The binder covered a mostly helical surface of SirA, the sporulation inhibitor of replication protein from Bacillaceae, where tyrosines and aliphatic side chains lay among glutamines and charged residues. All structures and mutational effects were obtained by computation, and none was measured experimentally.

Target sequence: MRSYQIYSIEKEVAEYYYGRERMFYDLFFQYLYVSGNLKEIIRKQIKYITKPLPILSIHHLMNQSLAKKNELIWDGRKYHMKGNTHENGVEFQLEEQKLLIQAWGNYDSESIFLEALRKFDGRLLAIDIENERFGWIKPIKERKFV

Starting 76-residue minibinder: GPDYSNVKFESLDEAVRFLREQGDTPALRAAISLLKAAAAGDREKEVAAQFNKTFTEFVLRRGLDLPAYIEFVFGN

Backbone model:
Amino acid sequence: MRSYQIYSIEKEVAEYYYGRERMFYDLFFQYLYVSGNLKEIIRKQIKYITKPLPILSIHHLMNQSLAKKNELIWDGRKYHMKGNTHENGVEFQLEEQKLLIQAWGNYDSESIFLEALRKFDGRLLAIDIENERFGWIKPIKERKFV
Amino acid sequence: GPDYSNVKFESLDEAVRFLREQGDTPALRAAISLLKAAAAGDREKEVAAQFNKTFTEFVLRRGLDLPAYIEFVFGN
């Protein structure tokens, strides 16, 4: 099971912390494991540095571009998309400030969706909490790690 | 290695000292007052821990309203 969170980062924040994206990972990781007043503070920090997702545009993408060939099912809360077998699939839950993705089996299902997200102009950061992985859906700047 | 993302304040006094080191302006004095108010009661450790130097540094360097940031994030 692969789990991703996707946030739209404010332009100035994304540019300022470019190359230091671990700071975002640490903040979002901390949010999941704290409670009470600390969780509320972190929630507001996340809200300060993020933008609302283009939820209506994402719904449009799901219903017009992906639904025809991928057995896309909307259950009132999240989308379900399965391959030809139950061995492969992905689920998408849209919230105002983040997109939650759960995927299993091969990478084709979530990769197709992640590639489609590149059409949205924004600083979309994908975070895999469990595997300590994070990256921009679309490059912020032309930079290479040496 | 992480540099400023590993720095955090362990007390309100450390956070206040950091702000005073940035200068002595009406905005910084207001920020200190709001931070102390936000840390009132039993919230001090939580507020100090999340008043991240790096994040606050972004607000200061970009000329953003630090008092408004503190009130939004830490206010009740």

On binder helix 3, Gln50 hydrogen-bonded to SirA Gln30 and Gln45, Phe55 and Phe58 met SirA Tyr17, and Arg62 formed a salt bridge with SirA Glu12. Binder helix 4 lay along the target from Ile41 to Tyr48. Each binder mutant was made from, and compared with, the best design so far, termed the parent sequence.

## Mutant 1: Ser33

The mutation p.Ser33Asp improved predicted binding and was carried forward. Neither serine nor aspartate at this helix 2 position made a persistent contact with SirA, so the contacts did not explain the gain.

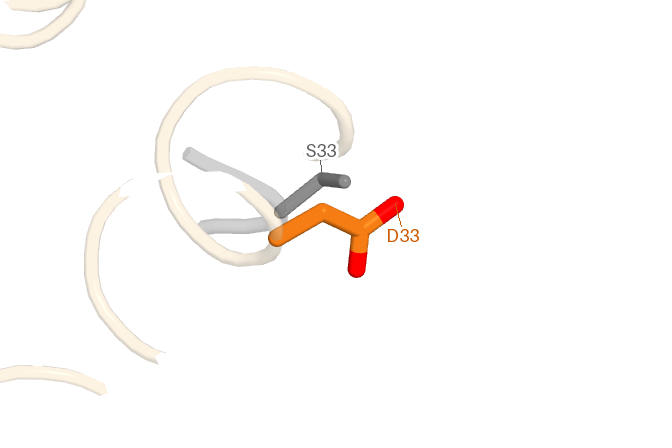
The site of p.Ser33Asp, with the old binder laid onto the new pose (old side chain gray, new orange; target residues, blue elsewhere, were too distant to draw). The close-ups each come from a single predicted structure, whose polar contacts are dashed; some don't hold up in repeat predictions, and the text doesn't count them.

## Mutant 2: Thr54 and Glu57

The helix 3 mutant p.Thr54Asp + p.Glu57Leu ranked worse and was set aside. Asp54 lay against SirA Tyr17 and made a backbone hydrogen bond with it, whereas Thr54 had no stable contact in this parent. However, Leu57 only grazed SirA Tyr16, and losing the Glu57 salt bridge to SirA Arg20 may have outweighed any gain.

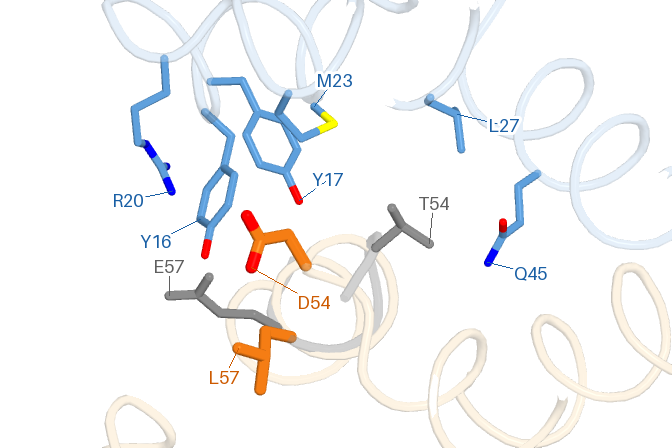
The mutations p.Thr54Asp + p.Glu57Leu, with SirA Tyr16, Tyr17 and Arg20.

## Mutant 3: Phe55 and Glu57

With p.Phe55Tyr + p.Glu57Ile, predicted binding was greatly reduced. The mutant could not be placed reliably on SirA. Phe55 had sat among target Tyr17, Met23, Leu27, Gln45 and Ile49, a largely nonpolar site that may not accommodate a hydroxyl, although removing the charge paired with SirA Arg20 could also have been responsible.

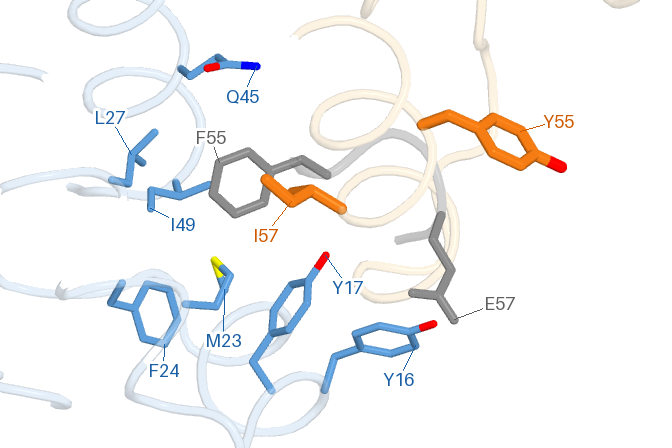
The mutations p.Phe55Tyr + p.Glu57Ile laid onto the parent pose, with SirA Tyr16, Tyr17, Leu27 and Ile49.

## Mutant 4: Leu64

The loop mutant p.Leu64Phe was expected to be a much weaker binder. Leu64 had only brushed SirA Tyr48, and the mutant's binding mode was uncertain. The larger ring may have been hard to fit, but so marginal a contact explained little.

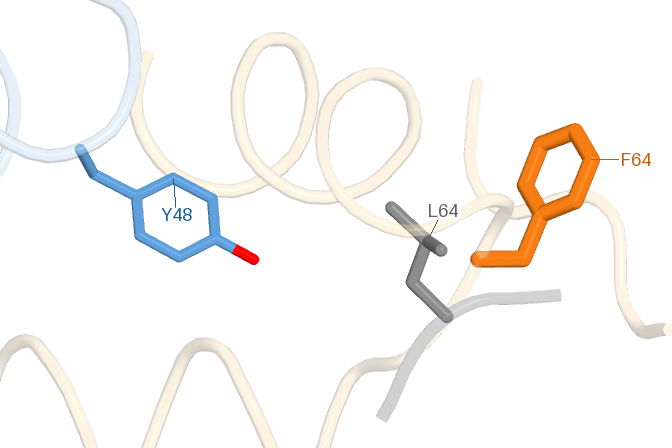
The mutation p.Leu64Phe beside SirA Tyr48.

## Mutant 5: Phe55

On its own, p.Phe55Met reduced predicted binding. Met55 still touched SirA Ile49 and made a backbone hydrogen bond to Tyr17, but lacked the ring's packing against target Tyr17, Met23, Leu27 and Gln45. Binder Phe58 and Arg61 also lost contact with SirA Tyr17 and Tyr16, respectively, suggesting that helix 3 sat less snugly in this background.

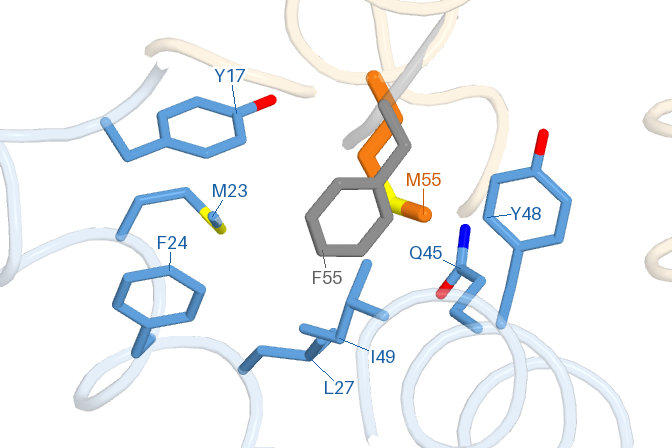
The mutation p.Phe55Met among SirA Tyr17, Met23, Leu27, Gln45 and Ile49.

## Mutant 6: Phe72

The helix 4 mutant p.Phe72Arg ranked worse than the parent sequence. Phe72 had rested on SirA Lys44, Lys47 and Tyr48, while arginine kept only Tyr48. A ring can lie along the hydrocarbon stems of lysines, whose charges would probably repel arginine. Binder Val73 gained contact with SirA Lys44, but Gln50 and Phe55 lost packing against SirA Gln45, and Phe55 also parted from SirA Leu27.

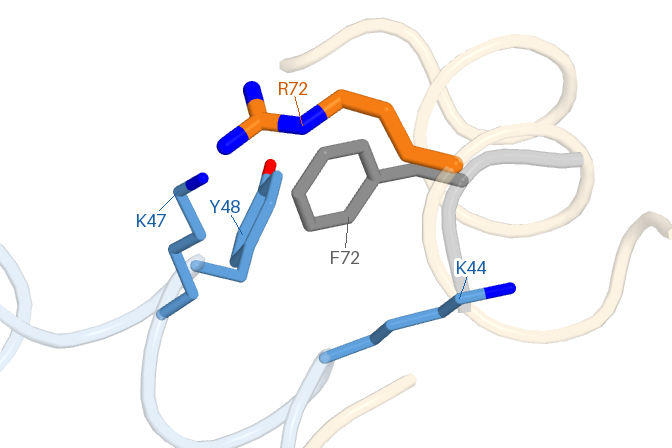
The mutation p.Phe72Arg, with SirA Lys44, Lys47 and Tyr48.

## Mutant 7: Arg62 and Phe74

Predicted binding was sharply reduced by p.Arg62Asp + p.Phe74Leu. No dependable model of the complex emerged. Aspartate replaced the salt-bridge partner of SirA Glu12 with a like charge, and leucine offered less surface where Phe74 had met SirA Ile41. Repulsion was a plausible cause, but neither mutation was tested alone.

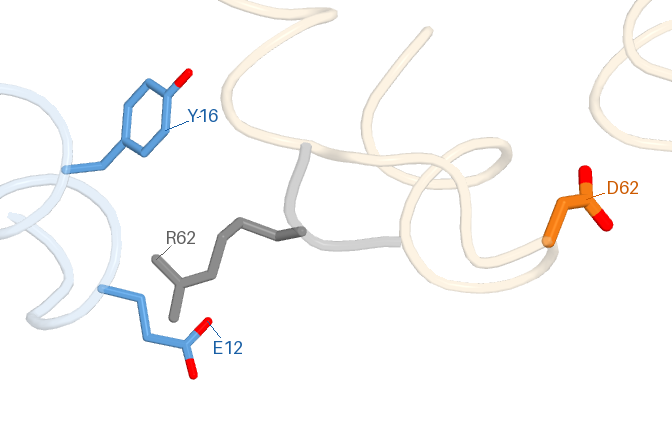
The mutation p.Arg62Asp laid onto the parent pose, near SirA Glu12 and Tyr16.

## Mutant 8: Gln50 and Tyr69

The pair p.Gln50Asp + p.Tyr69Val ranked far worse, and its placement was unresolved. Gln50 had hydrogen-bonded to SirA Gln30 and Gln45 while lying against target Leu38, Ile41 and Ile42, surroundings probably ill suited to a short, charged side chain. Tyr69 had packed against SirA Tyr48 and hydrogen-bonded to Gln45, roles that valine was unlikely to fill.

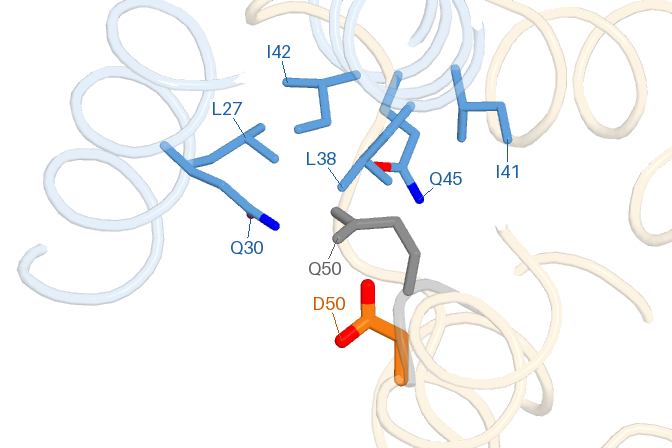
The mutation p.Gln50Asp laid onto the parent pose, with SirA Gln30, Leu38, Ile41, Ile42 and Gln45.

## Mutant 9: Glu46 and Tyr69

The mutant p.Glu46Trp + p.Tyr69Pro was expected to be a far weaker binder. Its contacts could not be assigned. Proline removed the side chain that had met SirA Gln45 and Tyr48 and may have distorted helix 4, while tryptophan added bulk where Glu46 had touched SirA Leu38.

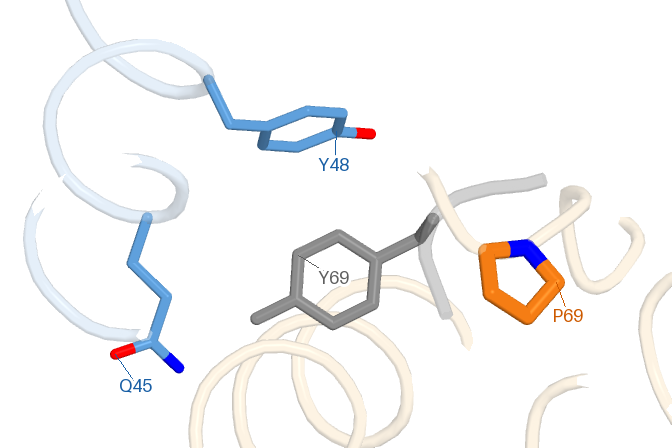
The mutation p.Tyr69Pro laid onto the parent pose, beside SirA Gln45 and Tyr48.

## Mutant 10: Phe55 and Leu64

With p.Phe55Ile + p.Leu64Lys, predicted binding was improved, and both mutations joined Asp33 in the parent sequence. Lys64 exchanged a glancing contact with SirA Tyr48 for a salt bridge to SirA Glu12. Ile55 packed less widely than phenylalanine, touching target Gln45 and making a backbone hydrogen bond to Tyr17. Binder Val73 gained packing against SirA Lys44, while Gln50 ceased to pack against SirA Gln45. The new charge pair may have driven the gain, but it was not isolated.

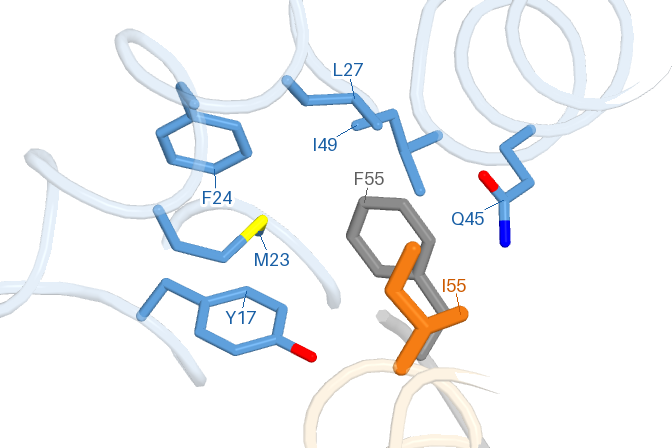
The mutation p.Phe55Ile among SirA Tyr17, Met23, Leu27, Gln45 and Ile49.

## Mutant 11: Tyr4 and Arg62

Against the new parent sequence, p.Tyr4Trp + p.Arg62Pro ranked far worse and gave no trustworthy bound structure. Tyr4, in a loop, had made no lasting contact, whereas Arg62 now leaned on SirA Tyr16. Proline, which lacks a backbone amide hydrogen, may have disrupted the end of helix 3.

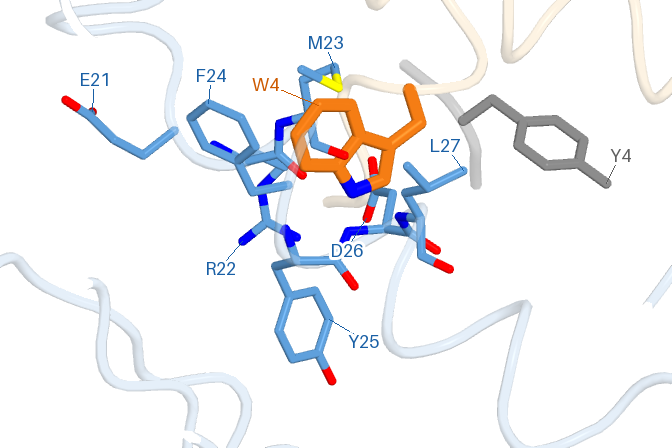
The mutation p.Tyr4Trp laid onto the parent pose, with SirA Glu21 through Leu27.

## Mutant 12: Phe58 and Val73

The combination p.Phe58Arg + p.Val73Thr greatly reduced predicted binding, leaving the binder's position uncertain. Phe58 had nestled against SirA Glu12, Val13, Tyr16 and Tyr17, and Val73 against SirA Lys44 and Gln45. Both mutations made packing residues more polar, which probably made them costlier to bury.

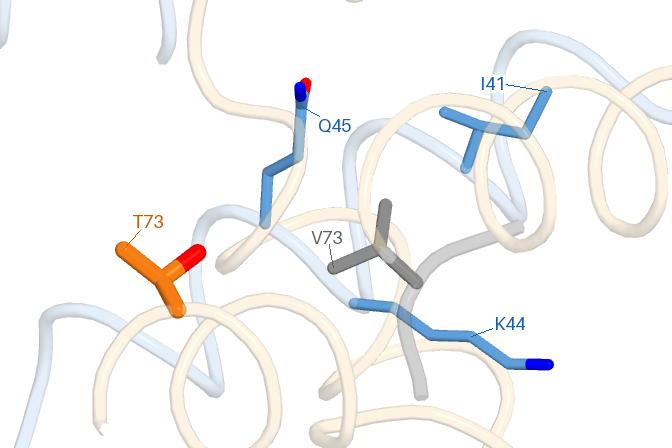
The mutation p.Val73Thr laid onto the parent pose, near SirA Ile41, Lys44 and Gln45.

## Mutant 13: Phe72 and Val73

The mutant p.Phe72Gln + p.Val73Tyr was expected to be a much weaker binder. No reliable complex was obtained. Glutamine removed the ring that had covered SirA Lys44, Lys47 and Tyr48, and tyrosine may have been too large for the valine's place beside SirA Lys44 and Gln45.

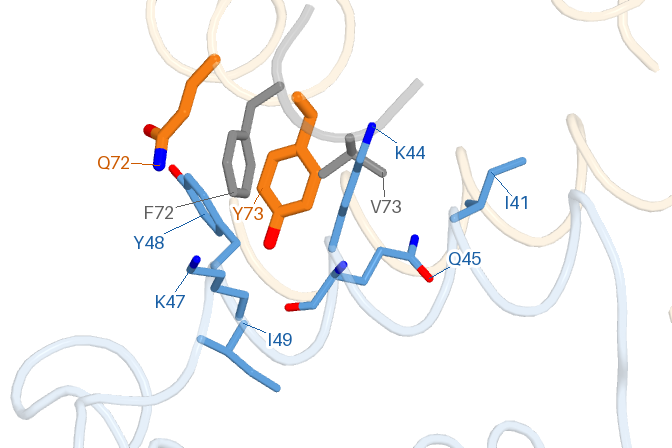
The mutations p.Phe72Gln + p.Val73Tyr laid onto the parent pose, with SirA Lys44, Gln45, Lys47 and Tyr48.

## Mutant 14: Ser5 and Phe58

For p.Ser5Tyr + p.Phe58Leu, predicted binding was severely reduced and the binding mode was unclear. Ser5, in a loop, had scarcely reached SirA Arg22. Leucine kept position 58 nonpolar, so the site around SirA Tyr16 and Tyr17 may prefer an aromatic ring, although an effect of Tyr5 could not be excluded.

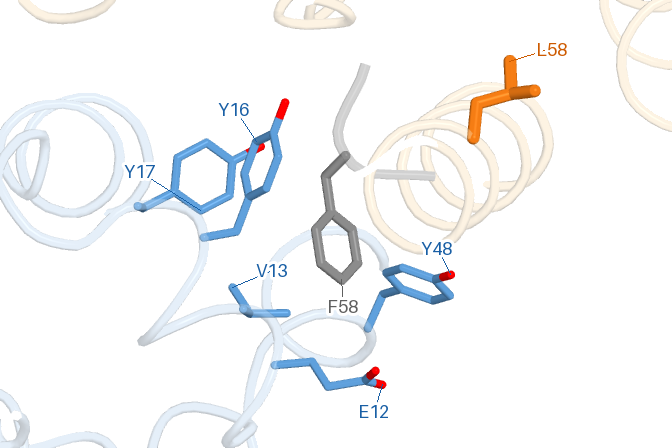
The mutation p.Phe58Leu laid onto the parent pose, with SirA Glu12, Val13, Tyr16 and Tyr17.

## Mutant 15: Tyr4 and Thr54

The pair p.Tyr4Ser + p.Thr54Phe ranked far worse and could not be positioned with confidence. In this parent, Thr54 had fitted against SirA Tyr17 and Met23, with a backbone hydrogen bond to the former, and a phenyl ring may have crowded that site. Any effect of replacing Tyr4 was not evident from the contacts.

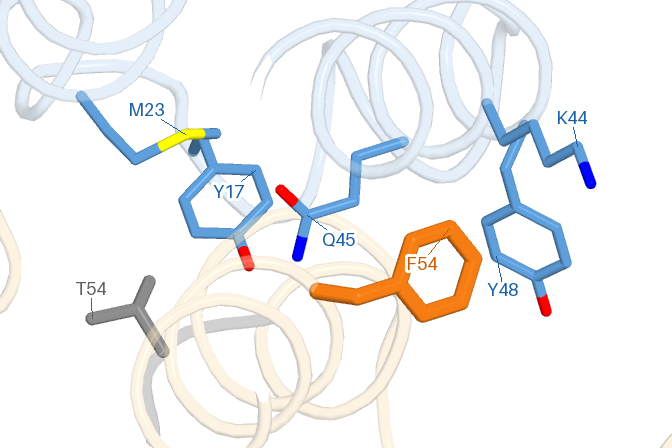
The mutation p.Thr54Phe laid onto the parent pose, near SirA Tyr17 and Met23.

## Mutant 16: Glu46 and Ile55

The mutant p.Glu46Arg + p.Ile55Met was expected to be a stronger binder and became the parent sequence. Met55 kept the backbone hydrogen bond to SirA Tyr17 and packed against target Tyr17, Tyr48 and Ile49. Arg46 made no persistent contact, where glutamate had skimmed SirA Asn37, Leu38 and Ile41.

The binder also shifted. Its Glu44 and Lys45 reached SirA Leu38 and its Val47 met SirA Asp26, while Gln50 lost its hydrogen bond to SirA Gln30 and its packing against Leu38 and Ile41. Methionine had earlier ranked below phenylalanine at position 55, so its value probably depended on the surrounding sequence and pose, and neither mutation could be credited alone.

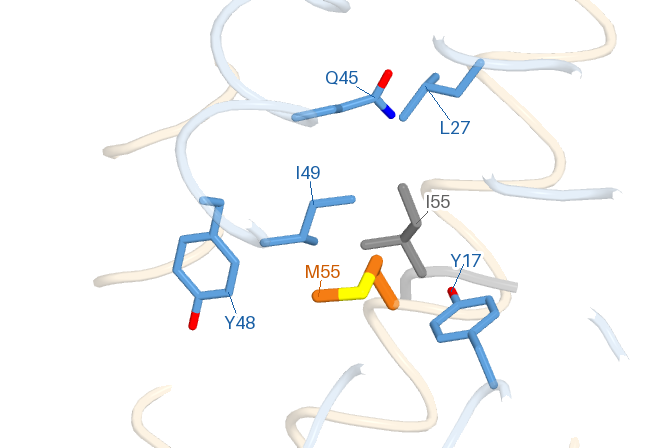
The mutation p.Ile55Met among SirA Tyr17, Leu27, Gln45, Tyr48 and Ile49.

## Mutant 17: Tyr69 and Phe72

Introducing p.Tyr69Leu + p.Phe72Arg greatly reduced predicted binding, and no bound arrangement was well supported. Both replaced rings had rested on SirA Tyr48, so this tyrosine probably lost much of its cover. Arginine again brought positive charge to a site facing SirA Lys44 and Lys47.

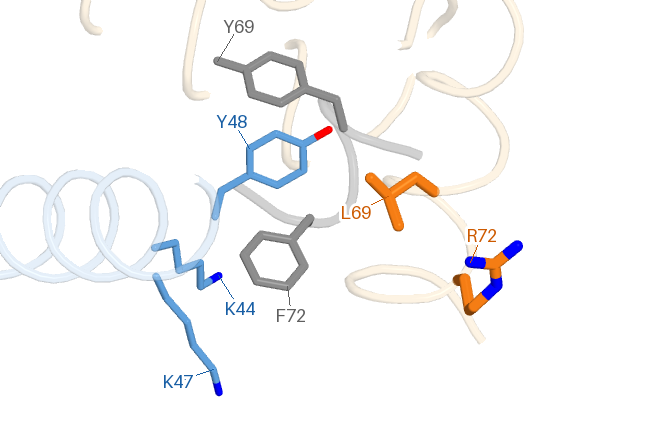
The mutations p.Tyr69Leu + p.Phe72Arg laid onto the parent pose, with SirA Lys44, Lys47 and Tyr48.

## Mutant 18: Glu44 and Glu57

The helix 3 mutant p.Glu44Gln + p.Glu57Ala ranked far worse, with an uncertain interface. Binder Glu44 had touched SirA Leu38 and made a backbone hydrogen bond to Gln30, both of which glutamine could in principle preserve. Alanine could not replace the Glu57 hydrogen bond to SirA Tyr16, making it the likelier, though unproven, cause.

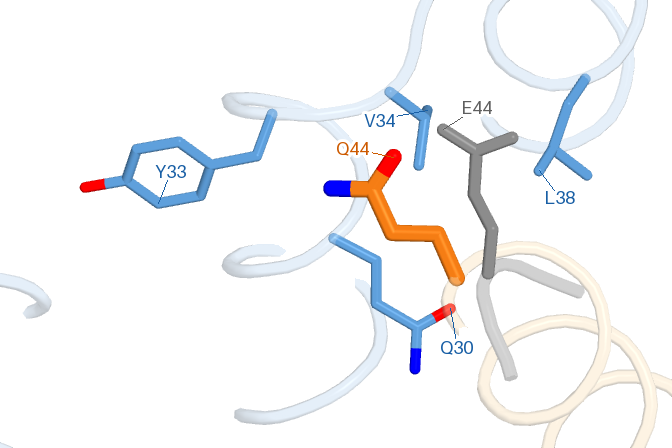
The mutation p.Glu44Gln, with SirA Gln30, Tyr33, Val34 and Leu38.

## The resulting design

The best design was mutant 16, which carried p.Ser33Asp + p.Glu46Arg + p.Phe55Met + p.Leu64Lys relative to the start. It ranked far better than the starting minibinder, and its interface was predicted with confidence.

Final sequence: GPDYSNVKFESLDEAVRFLREQGDTPALRAAIDLLKAAAAGDREKRVAAQFNKTMTEFVLRRGKDLPAYIEFVFGN

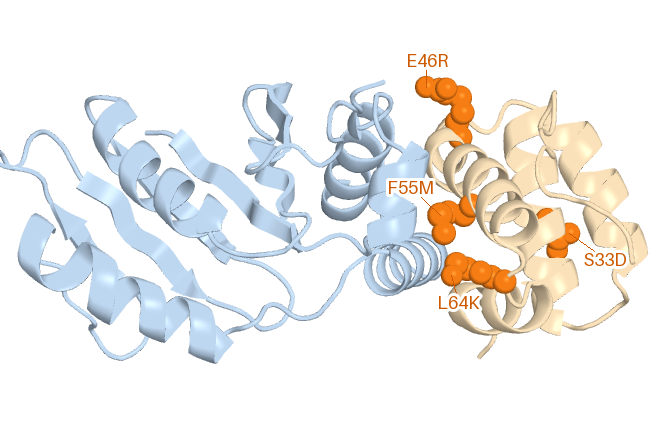
The whole final complex, with SirA pale blue, the binder pale orange and side chains differing from the start as orange spheres.

The predictions favored a nonpolar core on binder helix 3. In the final model, Phe51, which was never mutated, contacted SirA Tyr17, Phe24, Leu27, Gln45 and Ile49. Beside it lay a small Thr54, a hydrophobic residue at 55 whose preferred shape depended on context, and an aromatic Phe58 against SirA Val13 and Tyr16. On helix 4, the favored designs kept the rings of Tyr69 and Phe72 on SirA Tyr48, a compact Val73 by SirA Lys44 and Phe74 on SirA Ile41. At the rim, they retained Glu57 as a polar partner and offered positive side chains at 62 and 64 to SirA Glu12.

Arginine at binder position 72 and phenylalanine at 64 were each disfavored alone. With less certainty, because the mutations came in pairs, the predictions also argued against proline in the contacting helices, aspartate at 50 or 62, bulky rings at 54 or 73, nonpolar residues at 57, and added polarity at 55, 58 or 73.